# A minibinder against GabR

The target was GabR, an HTH-type transcriptional regulatory protein from Burkholderiales. Its site combined hydrophobic helical surfaces with charged residues and loops offering backbone hydrogen bonds.

Target sequence: MPGADLPPTLQQRPARDDFRVGLPDASALPFDIWRRLSDRALRRIARGGGEAAQYADPRGQPALREAIARHVSFTRAVGCSADDIVVTAGAQQAFGLLARVLVVPGRTVVAVEQLSYPSLREALAAAGAKVVPVPTDAEGLCVDRLPAEARVVCVTPSHQFPTGVAMSTPRRAALLAFARERQAVVIEDDYDSEFRFAGRPLDALQTLDRADSVCYVGTFSKSLFPALRLGFVVAPPWARAALVRMRELADWHSPVLGQDALADFIAEGHLARHIRKMRKVYGERRRALLEALVRHGADLFEAIPSQAGLHLSARLHAPLRADLLARRAAEAGITLAPLSRYALDPHAADVPEGLAFGYGLIEAARVDDAIRRVAQLARAG

Starting 64-residue binder: MEFENIREYTEKLGELLEAIRKGDKKRVEELLKELIKAVGNTEEFPDFFWRLIRLYKRRIEEKR

This is the structural model for those sequences.
């Protein structure tokens, strides 16, 4: 019936200087390798005696689940085996499946970060959850502000979406204690943490979990490309059967050709090499952005500390208005988003005046001039 | 409190779906009774999943 609204990122108009959040640079993908692995996957079906052309495991292809488990264990210190993995059609399907197995319509209270990924909270609301925003600060989710009746808590602990804040060790411990005490569930959305720019790695929240409280959601949308539509859940034992059966009821499984190509891409080291390459590319863009914010607008912008991922955010100093500045920037060919776009309640007192700056689409060489022009627009009023 | 123990709810849901898949009618009846007791009136939930639960509830109640 009515067309669904596009994801928030695609609702913004592209521009010459494009700071859209959450979109990777697809121009550097090793397409020749991807083509060869896709062909290999097709040939396996052709040679598999007819049985390879039949329905597959709703959990996902065994080779892919093994590759994912090794990958996420190595890069994020997630404790899992292939048996804990449910392959999904991107993180969005993971949220939908989790919503269907966790939410009792009209009863289950789900806490989300006040600033969060809208499609996550919309999936939970669509399942009938009572979705409640909870503030974040420099240490991440304010766990002492969680409603006592919350039984699902959604967090982006490694790289808060969209502020970029990393949840501190004390806050991680507090959240896991909350979940253990109430037998509640944490949905950890770990969407771009393969790209870390500090020397010390940051482990997942799930790594610290000793009570089977965390459902870990991962994706290949940022490390590779979103059109691939492959993500996964690392599920605790009590959730696994429900997730697998719900996946089967929804759409059986992900297409096997993409799964097999990705499994080989991971197992043969192509993913690790691509991440290493792109970490350098995004690191240069991040550095250019941070330097430009200081150079052109130290009096206008306060960058929020961010050590990972494909974006960072900055607070605007009073009396600047982020929504007005973003609008003027768009008219000047610079796409930006105000932080309030990601708020469940845009008028809440804990929503800062700020802007999100994605660096997946903008070349490092253009960042300084783009920020200079944003600063000029801010000063012109 | 069964409503507030979301993990037990989800685990029993998984067991129910597995029992349905295997055609284990006695186990389905047991698990469905437990799940309905835990969540209350399922007739008010229009989602496909809850329609599946209601369908099995009716089959159990009409068995004779």
């Amino acid at each position: 019936m009515p067309g669904a609204d596009l994801p928030p990122t695609l609702q913004q108009r592209p521009a010459r200087d494009d700071f859209r959040v959450g979109l990777p640079d697809a121009s550097a993908l090793p397409f020749d390798i991807w083509r060869r692995l896709s062909d290999r996957a097709l040939r396996r079906i052709a040679r598999g005696g007819g049985e390879a052309a039949q329905y597959a495991d709703p959990r996902g292809q065994p080779a892919l689940r093994e590759a994912i488990a090794r990958h996420v264990s190595f890069t994020r210190a997630v404790g899992c085996s292939a048996d804990d993995i449910v392959v999904t059609a991107g993180a969005q399907q993971a949220f939908g499946l989790l919503a269907r197995v966790l939410v009792v319509p009209g009863r289950t209270v789900v806490a989300v970060e006040q600033l969060s990924y809208p499609s996550l909270r919309e999936a939970l609301a669509a399942a009938g959850a009572k979705v409640v925003p909870v503030p974040t600060d420099a240490e991440g989710l304010c766990v002492d502000r969680l409603p006592a009746e919350a039984r699902v808590v959604c967090v982006t602990p490694s790289h808060q979406f969209p502020t970029g804040v990393a949840m501190s060790t004390p806050r991680r411990a507090a959240l896991l204690a909350f979940a253990r005490e109430r037998q509640a569930v944490v949905i950890e959305d770990d969407y771009d943490s393969e790209f870390r720019f500090a020397g010390r790695p940051l482990d997942a929240l799930q790594t610290l979990d000793r009570a089977d409280s965390v459902c870990y959601v991962g994706t290949f949308s940022k490390s590779l490309f979103p059109a691939l539509r492959l993500g996964f859940v690392v599920a605790p034992p009590w959730a696994r059967a429900a997730l697998v059966r719900m996946r089967e009821l929804a759409d059986w499984h992900s297409p096997v050709l993409g799964q097999d190509a990705l499994a080989d891409f991971i197992a043969e080291g192509h993913l690790a090499r691509h991440i290493r390459k792109m970490r350098k590319v995004y690191g240069e863009r991040r550095r250019a952005l941070l330097e430009a914010l200081v150079r052109h607008g130290a009096d206008l912008f306060e960058a929020i500390p961010s050590q990972a991922g494909l974006h960072l955010s900055a607070r605007l100093h009073a009396p600047l208005r982020a929504d007005l500045l973003a609008r003027r920037a768009a008219e000047a060919g610079i796409t930006l988003a105000p932080l309030s776009r990601y708020a469940l309640d845009p008028h809440a007192a804990d929503v800062p005046e700020g802007l999100a700056f994605g660096y997946g689409l903008i070349e490092a060489a253009r960042v300084d001039d783009a920020i200079r022009r944003v600063a000029q627009l801010a000063r012109a009023g | 409190m069964e409503f507030e123990n979301i993990r037990e709810y989800t685990e029993k849901l998984g067991e129910l779906l597995e029992a349905i898949r295997k055609g284990d009618k006695k186990r389905v009846e047991e698990l469905l009774k437990e799940l309905i007791k835990a969540v209350g009136n399922t007739e008010e939930f229009p989602d496909f999943f809850w329609r599946l639960i209601r369908l099995y509830k009716r089959r159990i109640e009409e068995k004779r």

All structures and outcomes here were model predictions, not experimental results. Each round was compared with the reference, the best design up to that point.

## Binder position 7 and its surroundings

In round 1, the set of phenylalanine 3 to glutamate, arginine 7 to threonine, valine 39 to arginine and phenylalanine 48 to aspartate was predicted to greatly underperform the starting reference. No reliable pose emerged. Binder Arg7 had hydrogen-bonded to target Ser213 and the backbone of Ala179, Gln183, Ala184 and Ala211, a network probably beyond threonine's reach.

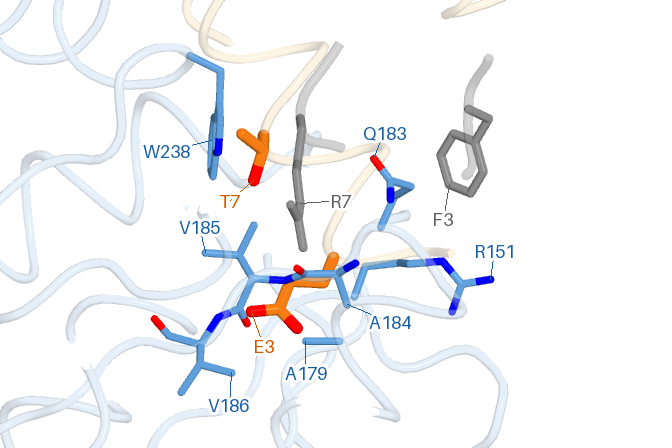
Arginine 7 to threonine and phenylalanine 3 to glutamate, overlaid on the earlier pose near target Gln183 and Trp238 (old side chains gray, new orange, target blue). The close-ups each come from a single predicted structure, whose polar contacts are dashed; the text follows the consensus of the predictions, so the two can differ.

In round 2, the form with arginine 7 to phenylalanine, tyrosine 9 to phenylalanine, glutamate 18 to aspartate and valine 39 to isoleucine performed far worse in prediction. Its placement was uncertain, but a phenyl ring could not have supplied arginine's hydrogen bonds.

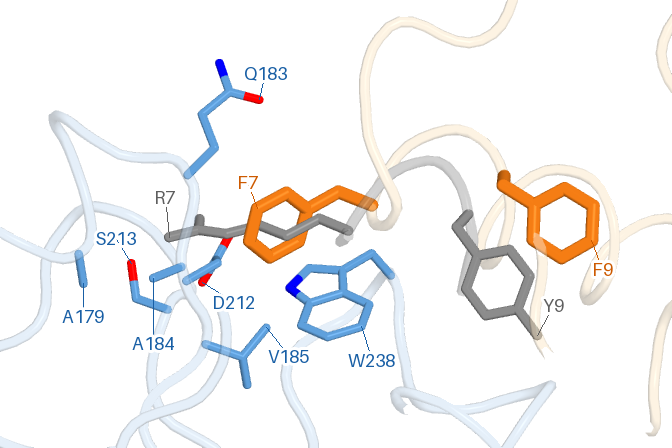
Arginine 7 and tyrosine 9 to phenylalanine, near target Ser213 and Trp238.

Under round 3's threonine 10 to alanine, glutamate 11 to arginine and arginine 21 to lysine, predicted affinity rose, giving a new reference. Binder Ala10 lost threonine's hydrogen bond to target Val101 but, like Arg11, lay against target Trp238. Binder Leu13 and Leu52 gained contact with target Met246, so the helices may have settled more snugly.

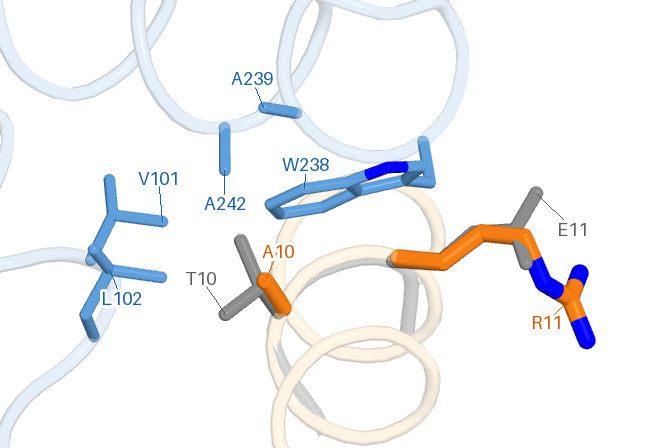
Threonine 10 to alanine and glutamate 11 to arginine, near target Val101 and Trp238.

## The binder's N-terminus and third helix

In round 4, glutamate 4 to valine, valine 39 to serine and arginine 59 to isoleucine appeared detrimental to predicted binding. Binder Val4 reached target Arg107, but Ile59 lost arginine's contacts with target Leu249 and Trp252, perhaps outweighing that gain.

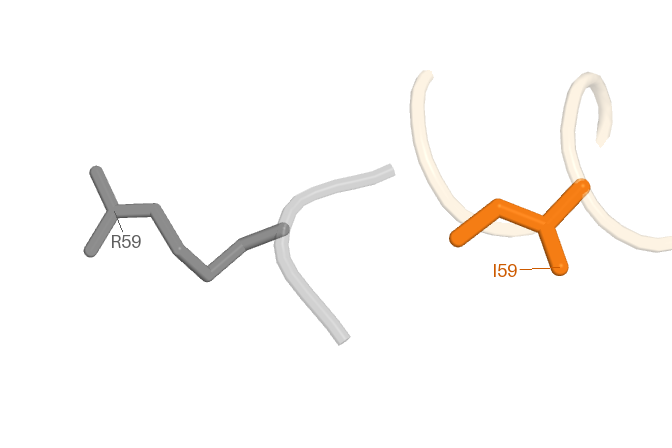
Arginine 59 to isoleucine, with the old binder overlaid on the new pose.

Introducing phenylalanine 3 to proline, lysine 33 to arginine, phenylalanine 45 to alanine and leucine 55 to alanine in round 5 increased predicted affinity, and all were kept. Positions 3 and 55 lost packing, while 33 and 45 remained without lasting target contact. The benefit may have been indirect, as binder Tyr56 now met target Glu248 and binder Glu62 met target Trp252.

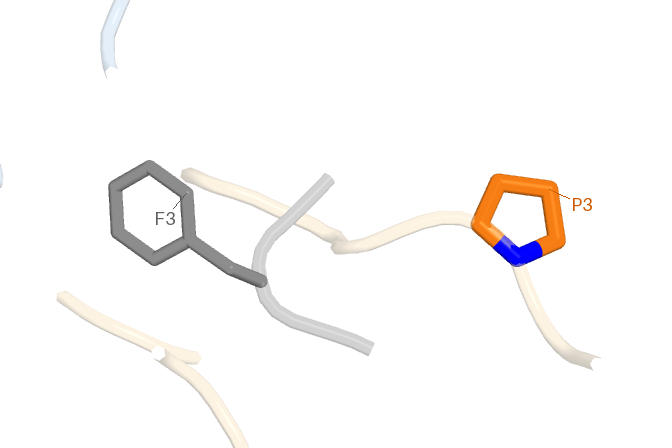
Phenylalanine 3 to proline, with the old binder overlaid on the new pose.

With isoleucine 6 to valine, leucine 13 to methionine, valine 39 to isoleucine and arginine 59 to tyrosine, round 6's computed affinity seemed far lower. Binder position 13 left target Val101 and Met246, position 39 lost its backbone bond to target Arg107, and position 59 disengaged. Any of these could have contributed.

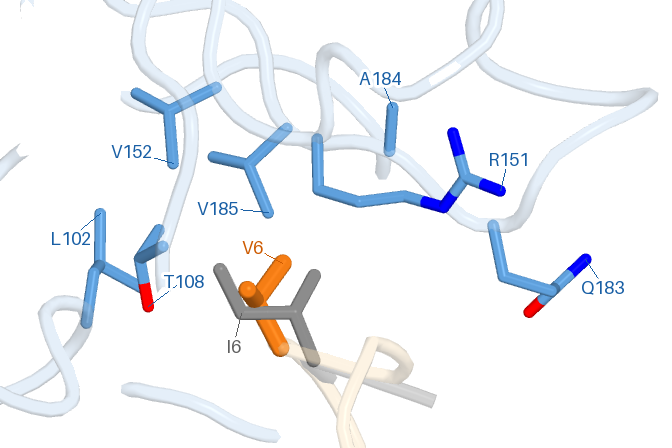
Isoleucine 6 to valine, near target Leu102, Arg151 and Val185.

Round 7's set of glutamate 4 to valine, glutamate 18 to threonine, arginine 59 to threonine and lysine 63 to histidine was predicted to outperform the reference and replaced it. Binder Val4 rested against target Val104 and Arg107, and the preceding residues gained contacts. This plausibly offset lost salt bridges to target Arg245 and Glu248, although Val4 had not sufficed in round 4.

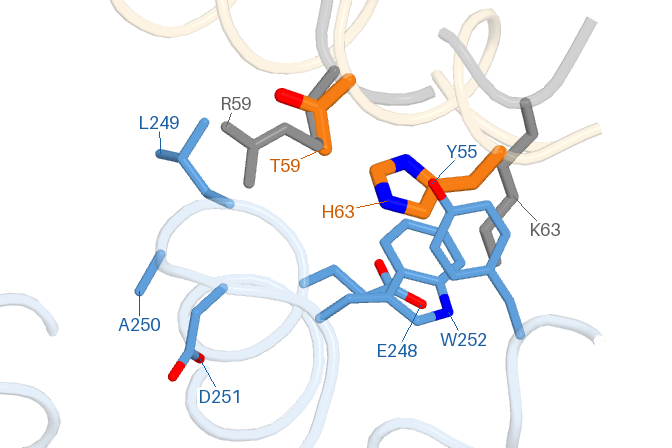
Arginine 59 to threonine and lysine 63 to histidine, near target Tyr55, Leu249 and Trp252.

## The binder's first helix and adjoining loop

In round 8, the form with arginine 7 to glutamine, arginine 11 to lysine, leucine 17 to histidine and lysine 21 to arginine performed far worse in prediction. The binder's shorter, neutral Gln7 still bonded to target Ala184 but lost Ala211, Asp212 and Ser213. That was a likely cause, since the other changed positions kept their partners.

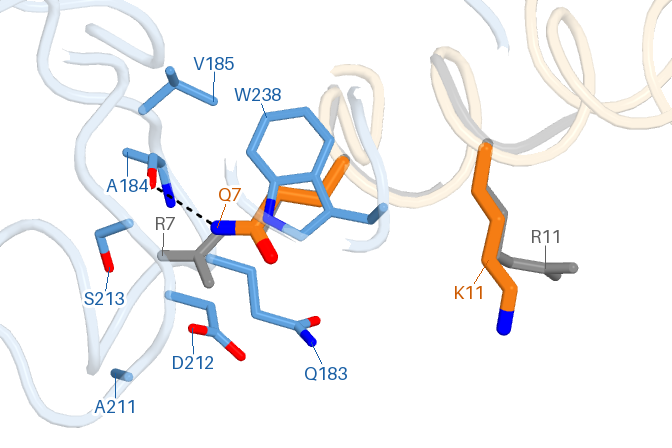
Arginine 7 to glutamine and arginine 11 to lysine, near target Ala184 and Trp238.

Under round 9's methionine 1 to glutamine, valine 4 to alanine, leucine 17 to serine and alanine 55 to valine, predicted affinity fell steeply. No dependable pose resulted. Shrinking binder Val4 and Leu17 may have removed packing against target Val104, Arg107 and Arg245.

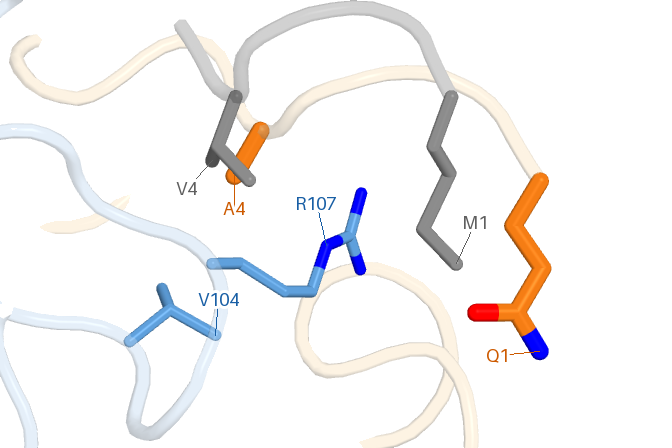
Valine 4 to alanine and methionine 1 to glutamine, near target Val104 and Arg107.

In round 10, arginine 7 to lysine, tyrosine 9 to leucine, alanine 10 to valine and tyrosine 56 to serine appeared highly detrimental to modelled binding. Binder Lys7 retained hydrogen bonds only to target Ala211 and Ser213, and binder Ser56 lost tyrosine's hold on target Arg245 and Glu248. The pose shifted, possibly to accommodate the binder's bulkier Val10.

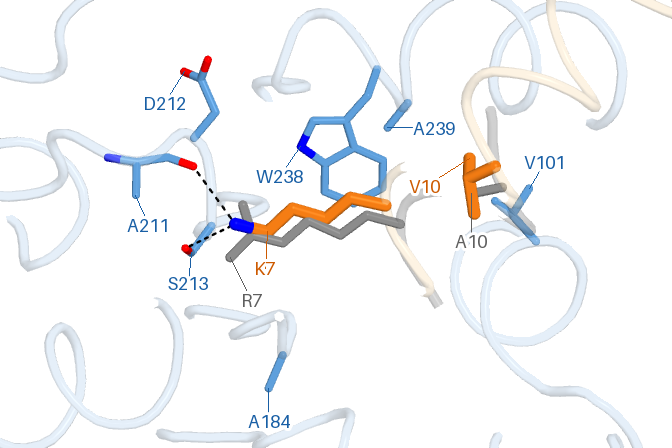
Arginine 7 to lysine and alanine 10 to valine, near target Val101, Ser213 and Trp238.

Introducing glutamate 2 to lysine, leucine 13 to methionine, glycine 40 to serine and alanine 55 to histidine in round 11 sharply decreased predicted affinity. Binder Val39 lost its backbone bond to target Arg107, perhaps because the adjacent loop needed glycine's flexibility. The contacts otherwise explained little.

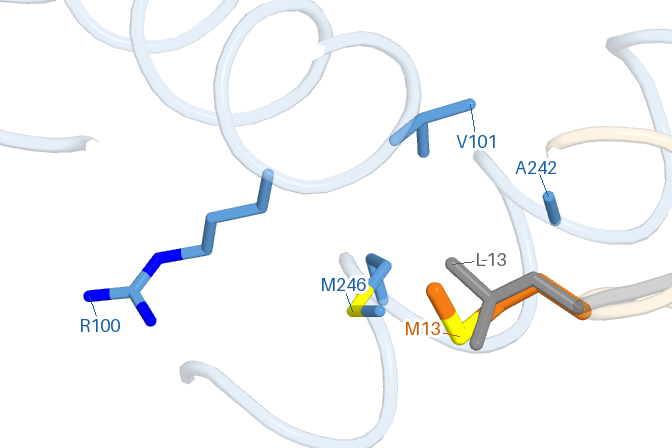
Leucine 13 to methionine, near target Val101 and Met246.

With proline 3 to valine, isoleucine 6 to arginine, leucine 13 to arginine and histidine 63 to asparagine, round 12's computed affinity seemed much lower. The binder could not be placed reliably. Its Ile6 had touched target Leu102 and Val185, and its Leu13 target Met246, nonpolar surfaces probably unsuited to charge.

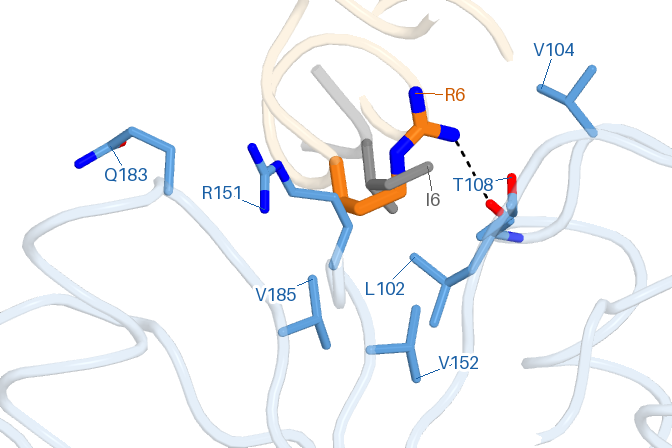
Isoleucine 6 to arginine, near target Leu102, Arg151 and Val185.

Round 13's set of methionine 1 to proline, isoleucine 6 to proline, lysine 37 to alanine and phenylalanine 48 to arginine outperformed the reference in prediction and was carried forward. Binder Pro6 nestled against target Arg151, Val152 and Val185, while binder Tyr9 and Ala10 gained target Val101. Proline, often tolerated at a helix's start, may have helped, but it was never tested alone.

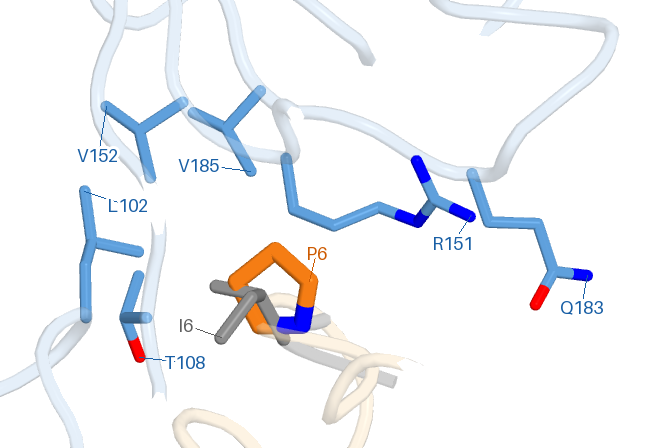
Isoleucine 6 to proline, near target Arg151, Val152 and Val185.

In round 14, the form with glutamate 2 to leucine, arginine 7 to lysine, leucine 13 to arginine and tyrosine 56 to histidine was predicted to perform far worse. Binder Lys7 again made only part of arginine's network, suggesting that charge alone was insufficient. Binder Arg13 traded hydrophobic packing for a bond to the backbone of target Arg100, and binder His56 disengaged.

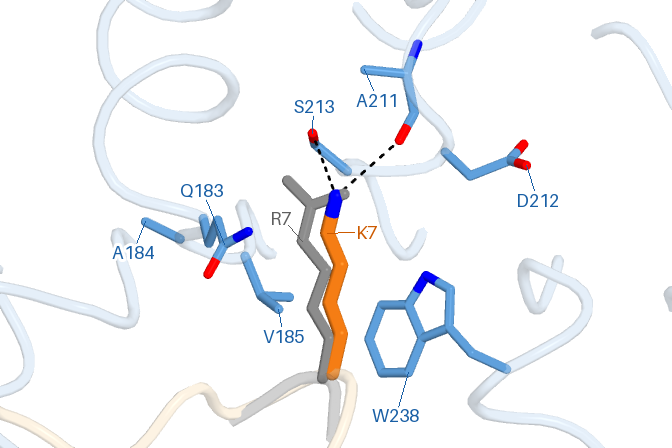
Arginine 7 to lysine, near target Ala211, Ser213 and Trp238.

Under round 15's alanine 10 to glycine, arginine 11 to lysine, leucine 17 to arginine and alanine 55 to glutamine, predicted affinity dropped sharply. The pose was unresolved. Glycine may have loosened the helix, and target Arg245 may have repelled binder Arg17.

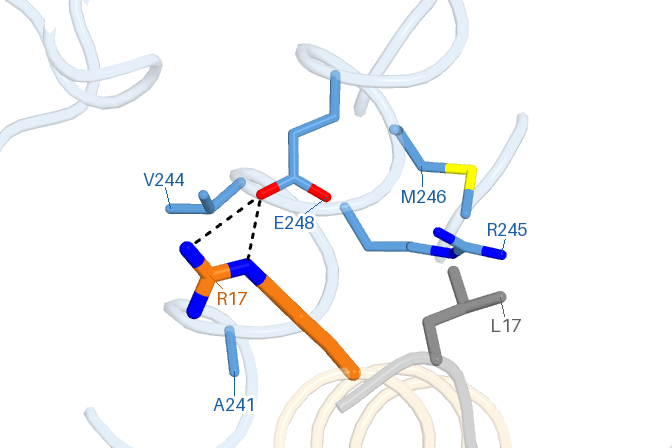
Leucine 17 to arginine, near target Arg245 and Glu248.

## The whole interface

The best design came from round 13 and also carried the changes of rounds 3, 5 and 7. It was predicted to bind far better than the start, with a confidently modelled interface.

Final sequence: PEPVNPREYARKLGELLTAIKKGDKKRVEELLRELIAAVGNTEEAPDRFWRLIRAYKRTIEEHR

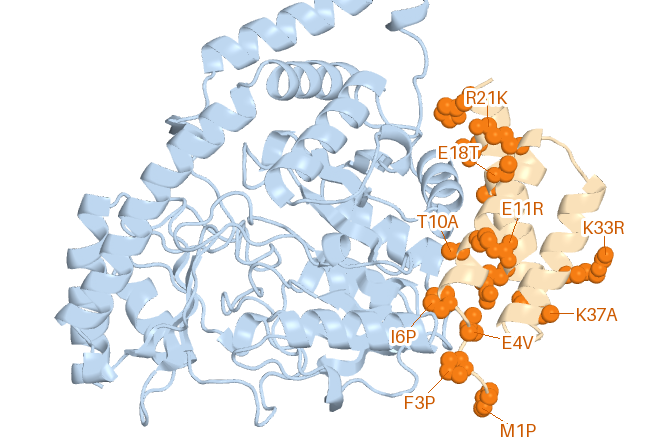
The final complex, with the target pale blue, the binder pale orange and changed side chains as orange spheres.

Because changes came in groups, individual preferences remained inferences. The predictions favored a binder with Arg7 bonding to the target's backbone and Ser213, a small Ala10 against target Trp238, Leu13 on target Val101 and Met246, and Leu17 along target Arg245. On one flank they favored compact, nonpolar binder residues at 3, 4 and 6, with Tyr9 and Val39 covering target Val104. On the other, binder Leu52 met target Met246, binder Lys21 and Tyr56 held target Glu248, and binder Thr59 and His63 lay against target Trp252.

The predictions disfavored sets that replaced binder Arg7, even with lysine, put charge at positions 6, 13 or 17, exchanged Leu13 for methionine, or shortened Tyr56.